Mutating an antibody Fv against a mycobacterial acyl carrier protein

The target was the meromycolate extension acyl carrier protein of Mycobacterium tuberculosis: MPVTQEEIIAGIAEIIEEVTGIEPSEITPEKSFVDDLDIDSLSMVEIAVQTEDKYGVKIPDEDLAGLRTVGDVVAYIQKLEEENPEAAQALRAKIESENPDAVANVQARLEAESK

The starting Fv, numbered sequentially along each chain, was: VH: EVQLVESGGGLVQPGGSLRLSCAASGFTSRYNLFNWVRQAPGKGLEWVGEILIIGESDTTHYAESVKGRFTISRDDSKNSLYLQMNSLKTEDTAVYYCARQVVPGYDGDDDEPIFAPWGQGTTVTVSS VL: DIVMTQTPLSLSVTPGQPASISCKSSQSLLIGSGRIRFNWVLQKPGQSPQRLIYEASNRFSGVPDRFSGSGSGTDFTLKISRVEAEDVGVYYCMQLRSPKTFGQGTKLEIK

Folding the sequences together gives this model.
């Protein structure tokens, strides 16, 4: 089973919270890392490193230049999952073992905000 | 072991251009954050700009005083950074330094945020 | 831009005596993760700037333990427990958010 959008948002939100302290409730797909979340350059590197580590990816330059929002990152990871089903299975197992509560937290935040 | 060497300074007239180089050796990280800092004669340190390198993607930020006139770039094959300075003004007269920030938790065994030792600087004089 | 204000701008100290330099930022430099976007830099006479303290309180390799830093929000202090002749120079605080900025510098002299 592929990793869901909600699971990826939860993982990204946890990384952003760990690096910057920004509450997961502020992390939605339309948020820009720089323009909306005001994340500094060192924090951007830390987030990129932790995201690549968590999802087992090396982000290509062509895709990196387009990753301005949380949603851009989510879409990139979903594309990787579609192109490599074996990596998607390994990634799902890793996410579930490391951050089970983060998924629930983001899902609750997204549901609350959509009202 | 980590070394930064600035070069390319000189005397230039107002309105002119000059390209500074920063040779960076001893770095193996895919992620790099470099800064240019200047010091006018008898004055304090002033941040000029930064380049954040993530793989082959570069993100730059500049101090307002140089925005639109200065451009930071790099050449991976030479392990070098450049500061292209256009439309130079007399107030751009300074010693220019480059400095690197190491990414915590990524580079090697040490998780400490380490600035590399600063370079020796290169002098730019803008005078008619 | 985050304004960095150093106090004093000049300090004259008898060798062996303590010194204290204050730096205040116009915004908090403590990010939510507990990391602190604040460094101290020393420029000795006729030399390039050199690294001194990172994340407000951590000495870079090779910095003597008579140097100590403190602070976590907007108020930062650099202390030298016993000033030595080699400590003369200008001390700058630096904030590392974006855009980066320096304080005005504190000149330390031996009297």
């Amino acid at each position: 089973m592929p990793v869901t959008q909600e699971e990826i948002i939860a993982g990204i939100a946890e990384i952003i919270e760990e690096v910057t302290g920004i509450e997961p409730s502020e992390i939605t797909p339309e948020k820009s890392f720089v323009d909306d979340l005001d994340i500094d350059s060192l924090s951007m590197v830390e987030i990129a490193v932790q995201t690549e580590d968590k999802y087992g990816v090396k982000i290509p330059d062509e895709d990196l230049a387009g990753l301005r929002t949380v949603g851009d990152v989510v879409a990139y990871i979903q594309k990787l999952e579609e192109e490599n089903p074996e990596a998607a299975q390994a990634l799902r197992a890793k996410i579930e073992s490391e951050n089970p509560d983060a998924v629930a937290n983001v899902q609750a935040r997204l549901e609350a905000e959509s009202k | 072991e980590v070394q930064l060497v600035e070069s390319g300074g000189g005397l230039v007239q107002p309105g002119g251009s000059l390209r500074l180089s920063c040779a960076a050796s001893g770095f193996t990280s895919r992620y790099n954050l470099f800064n240019w800092v200047r010091q006018a004669p008898g004055k304090g340190l002033e941040w000029v700009g930064e380049i954040l390198i993530i793989g082959e993607s570069d993100t730059t930020h500049y101090a307002e005083s140089v925005k639109g006139r200065f451009t930071i770039s790099r050449d991976d094959s030479k392990n070098s950074l450049y500061l292209q300075m256009n439309s130079l003004k007399t107030e751009d007269t300074a010693v220019y330094y480059c400095a690197r920030q190491v990414v915590p938790g990524y580079d090697g065994d040490d998780d400490e945020p380490i600035f590399a030792p600063w370079g020796q600087g290169t002098t730019v004089t803008v005078s008619s | 831009d985050i304004v960095m204000t150093q106090t004093p701008l000049s300090l004259s100290v008898t060798p062996g005596q303590p010194a204290s330099i204050s730096c205040k930022s116009s915004q908090s430099l403590l990010i939510g993760s507990g990391r602190i976007r604040f460094n101290w830099v020393l420029q000795k006479p006729g030399q390039s700037p050199q690294r001194l303290i990172y994340e407000a309180s951590n000495r870079f390799s090779g910095v003597p333990d008579r140097f100590s830093g403190s602070g976590s929000g907007t108020d930062f202090t650099l202390k030298i427990s016993r000033v030595e002749a080699e400590d003369v120079g200008v001390y700058y605080c630096m904030q590392l958010r974006s855009p980066k900025t320096f304080g005005q510098g504190t000149k330390l002299e031996i009297k």

Every structure and binding effect described here was predicted by computer, and none was measured.

Round 1 made VH G105F, which in this model appeared to leave the binder slightly better at binding. The glycine, in CDR-H3, had made no consistent contact, whereas phenylalanine rested against the target's helical E46 and V49. Covering that unused surface plausibly explained the gain, and the variant became the current lead.

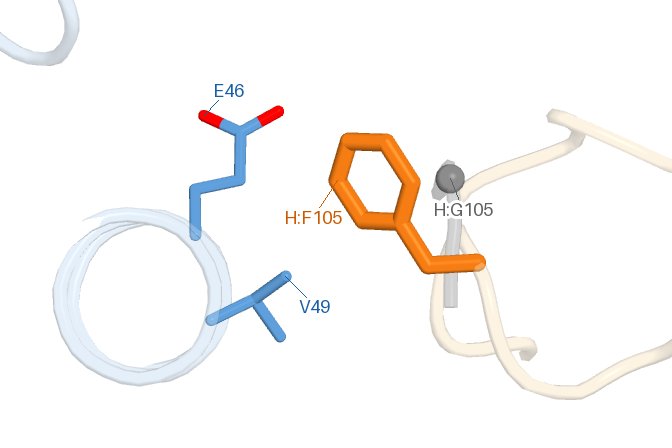
VH G105F near target E46 and V49, with the old residue overlaid in gray, the new one in orange and the target's residues in blue. Dashes in these pictures mark polar contacts in a single prediction; a bond that most other predictions lack is treated as absent in the text.

In round 2, the VH E56Y variant was predicted to bind about as well as the current lead. Both versions of this CDR-H2 residue lay against target D61 and E62 and formed a backbone hydrogen bond with D61. That bond needed no particular side chain, perhaps explaining the indifference. The glutamate stayed.

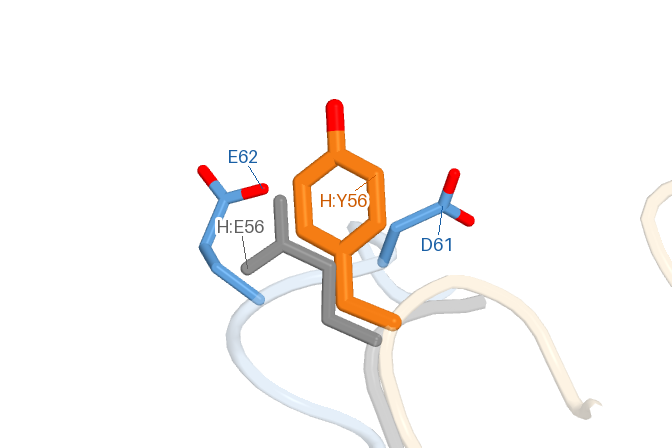
VH E56Y beside target D61 and E62.

Round 3 combined VH P104I and VH P113Y, and the binder was expected to bind less strongly. VH P104 had touched target L42, while VH P113 had no regular partner. The mutant could not be placed reliably, so its contacts offered no explanation, although removing rigid prolines may have loosened CDR-H3. Both mutations were dropped.

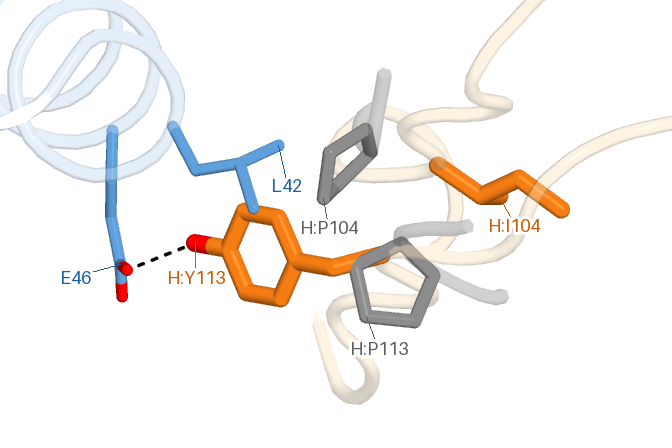
VH P104I and VH P113Y, shown with target L42 and E46.

Round 4 paired VH I54M with VL G32P, which left the modelled binder far better at binding. In CDR-H2, isoleucine had leaned on target L64, while methionine only grazed target M44, A48 and L64. In CDR-L1, proline traded glycine's backbone hydrogen bond with target T20 for close contact with that residue and its loop neighbor G21. VH T59 also reached target V34. Proline may have steadied its loop, or flexible methionine eased the fit, but neither was tested alone. Both entered the current lead.

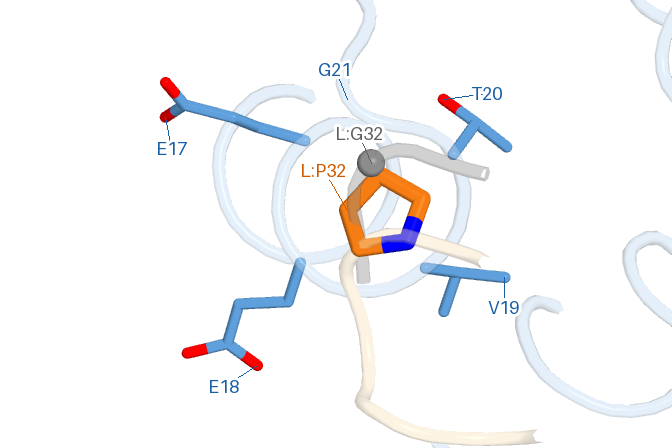
VL G32P alongside target E17 through G21.

The VH F105Y variant of round 5 was essentially no different from the current lead in predicted binding. Phenylalanine by now touched target V45 and E46, and tyrosine kept only E46. Either aromatic ring seemed acceptable, with no evident benefit from the hydroxyl, and phenylalanine remained.

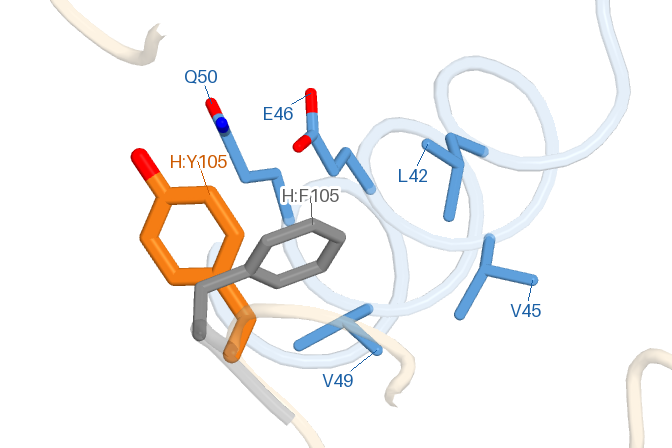
VH F105Y among target L42, V45, E46, V49 and Q50.

With VL I31Q in round 6, the binder was expected to bind about as strongly as before. Isoleucine had skimmed target V19 and E46 from CDR-L1, while glutamine hydrogen-bonded to target S43 and the V19 backbone. However, VH Y31 lost its contacts with target V49 and E52, possibly cancelling the benefit. The mutation was not kept.

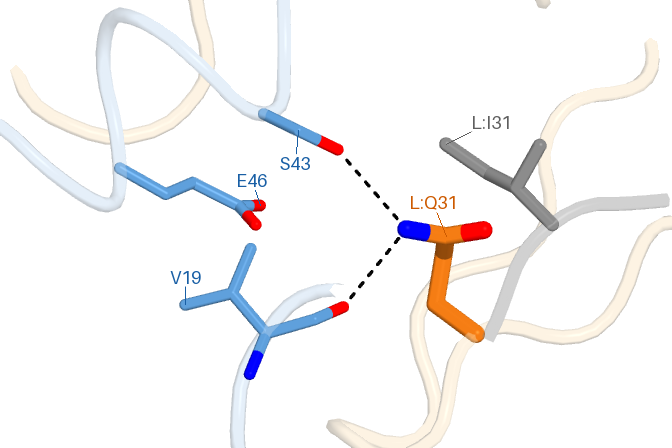
VL I31Q near target V19, S43 and E46.

Round 7 tried VH S57L, which appeared to make modelled binding neither better nor worse. The CDR-H2 serine had touched target L64, and the larger leucine extended to target A65 and R68. Losses elsewhere may again have offset this, as VH Y31 let go of target V49 and E52. The current lead stood.

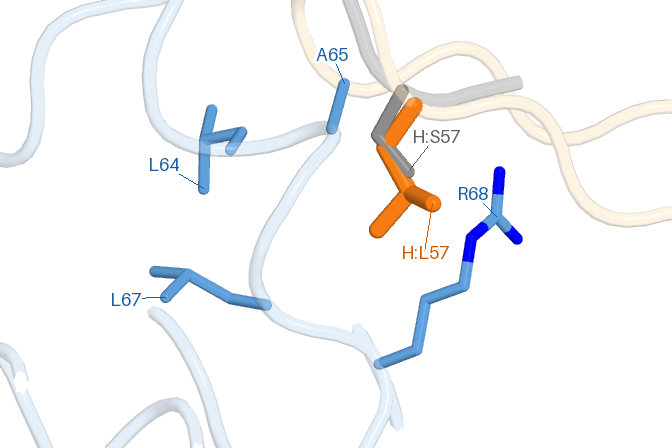
VH S57L with target L64, A65, L67 and R68.

In round 8, the VL S98L variant was a stronger predicted binder than the current lead. Serine had only brushed target D40 from CDR-L3, whereas leucine settled against it. Leucine cannot pair with an acid's charge, so the benefit probably came from a closer fit against this loop residue. It was carried forward.

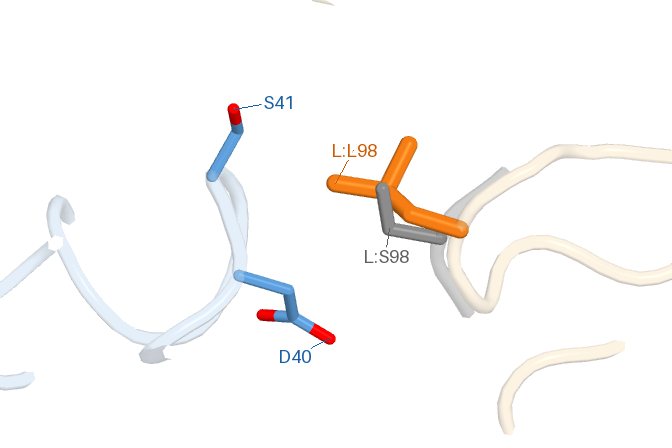
VL S98L next to target D40 and S41.

Given VH M54H and VL R35H in round 9, the binder was expected to bind far less strongly. VH H54 kept a faint touch on target L64 but lost those on M44 and A48, while VL H35, like the arginine, merely grazed target E46. Hydrogen bonds from VH Y31 to target E52 and from VH E56 to target D61 disappeared, although VH Y106 gained bonds to target E46. A stiffer, more polar ring may have suited methionine's greasy surroundings poorly, or the lost positive charge may have mattered. The pair was discarded.

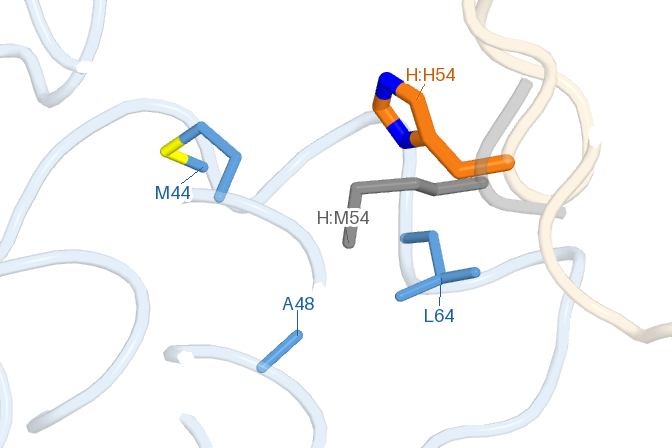
VH M54H facing target M44, A48 and L64.

Round 10 introduced VH Q101N, which in this model appeared to worsen binding. The CDR-H3 glutamine had just reached target L42, and the shorter asparagine made no lasting contact. VH V103 also lost target L42, and VH Y31 its hydrogen bond to target E52. Glutamine may have helped position the loops around it, and it was retained.

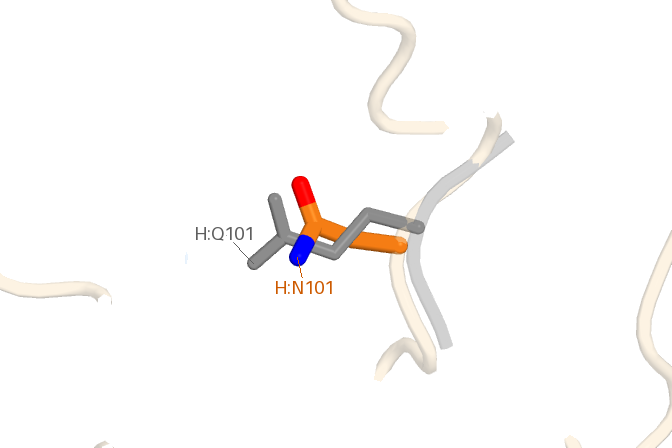
VH Q101N, with the old binder overlaid on the new pose and no target residue near enough to draw.

The round 11 variant, carrying VH Y31F and VH V103I, was a stronger binder than the current lead by prediction. In CDR-H1, phenylalanine gave up the hydrogen bond to target E52 but stayed against target V45, A48 and V49. In CDR-H3, isoleucine covered target L42 and V45 as valine had, and VH L52 regained contact with target M44. Both mutations added hydrophobic character opposite a nonpolar helix face, a plausible benefit that could not be assigned to either alone. This became the current lead.

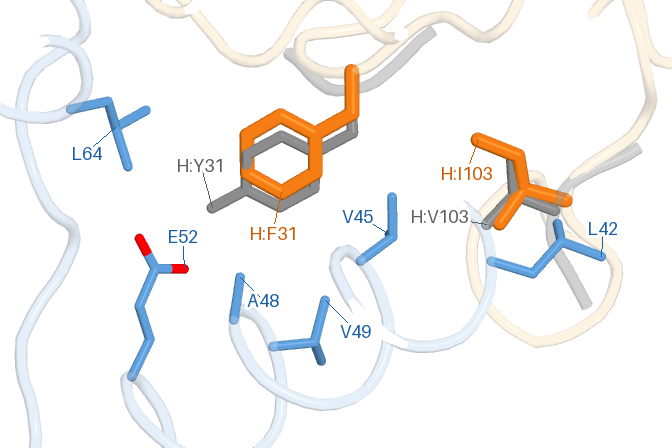
VH Y31F and VH V103I with target L42, V45, A48, V49, E52 and L64.

After VH M54E and VL S33W in round 12, the binder was expected to bind more weakly. Glutamate kept methionine's glancing contacts with target M44, V45, A48 and L64, putting a charge among nonpolar residues. Tryptophan lay against target E18, E46 and Q50, but gave up serine's backbone hydrogen bond to target E18 and its contact with V19. Either change could have been costly, and neither was kept.

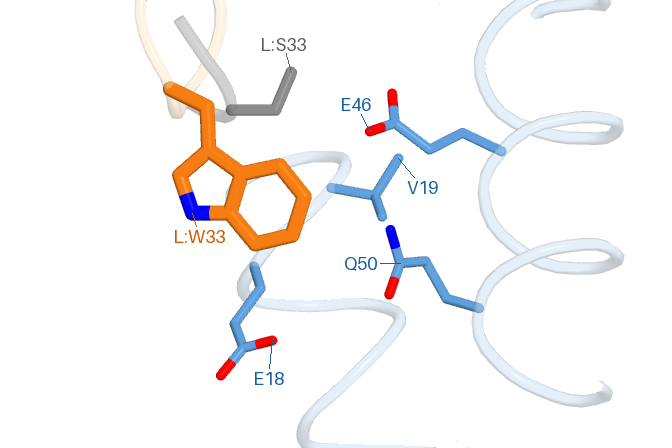
VL S33W amid target E18, V19, E46 and Q50.

Round 13 brought VH S57G and VL R35H, which left modelled binding roughly unchanged. Glycine exchanged serine's contact with target L64 for a light touch on A65, and histidine again grazed target E46. This tolerance of VL R35H pointed toward VH M54H as the problem in round 9, though the different backgrounds left that uncertain. The current lead stayed.

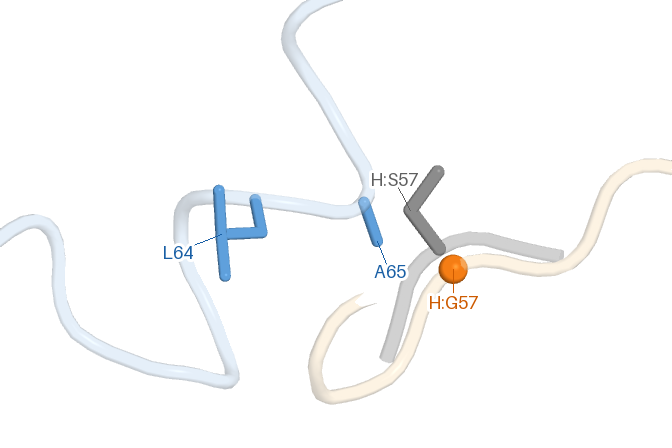
VH S57G near target L64 and A65.

In round 14, the variant with VH E56G and VL R37Y was about level with the current lead in computed binding. Glycine lost contact with target E62 but preserved the backbone bond to D61. In CDR-L1, tyrosine replaced arginine's salt bridge to target D40 with a hydrogen bond, while still touching target L42 and bonding to S43. It apparently did much the same job without a charge. The pair was not adopted.

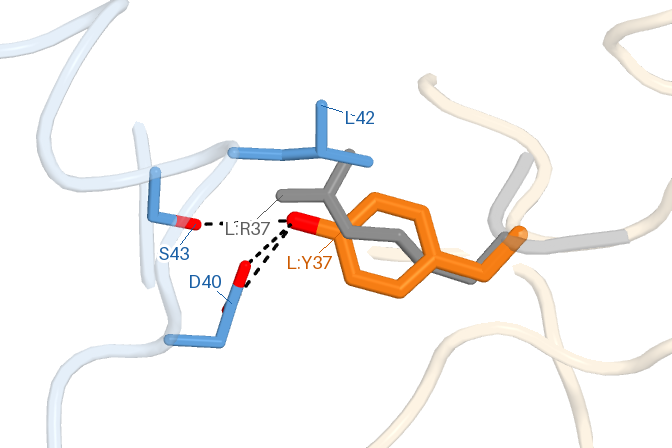
VL R37Y beside target D40, L42 and S43.

The best design was therefore the one from round 11, predicted to bind far better than the start and modelled with a confident interface. It carried VH Y31F, I54M, V103I and G105F, plus VL G32P and S98L: VH: EVQLVESGGGLVQPGGSLRLSCAASGFTSRFNLFNWVRQAPGKGLEWVGEILIMGESDTTHYAESVKGRFTISRDDSKNSLYLQMNSLKTEDTAVYYCARQVIPFYDGDDDEPIFAPWGQGTTVTVSS VL: DIVMTQTPLSLSVTPGQPASISCKSSQSLLIPSGRIRFNWVLQKPGQSPQRLIYEASNRFSGVPDRFSGSGSGTDFTLKISRVEAEDVGVYYCMQLRLPKTFGQGTKLEIK

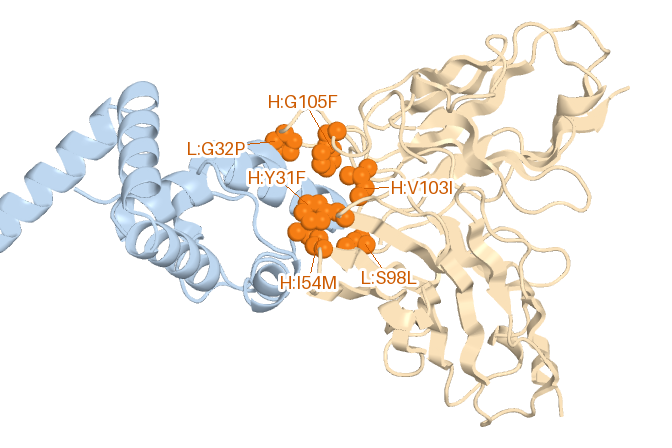
The final complex, with the target pale blue, the binder pale orange and the side chains that differ from the start as orange spheres.

Overall, the predictions favored hydrophobic coverage of the target helix from S41 to V49, supplied by aromatic rings at VH 31, 105 and 106 and aliphatic side chains at VH 33, 52 and 103 and VL 96. Around that core, they favored leucine at VL 98 against target D40 and, as a pair, proline at VL 32 against target T20 and G21 with methionine at VH 54.

Polar contacts framed this patch. VH R30 formed salt bridges with target E52 and D61, VH E50 hydrogen-bonded to target S41, and VL 37 offered a hydrogen-bonding side chain to target D40 and S43. VH 56 seemed to work through its backbone, and VH 57 tolerated both larger and smaller residues.

The predictions disfavored shortening VH Q101 and replacing VH P104 and P113 together. They also cautioned against polar or charged residues at VH 54 and bulk at VL 33, although that evidence came only from paired mutations. Extra hydrogen bonds alone did not ensure better predicted binding, and every improving round involved nonpolar replacements.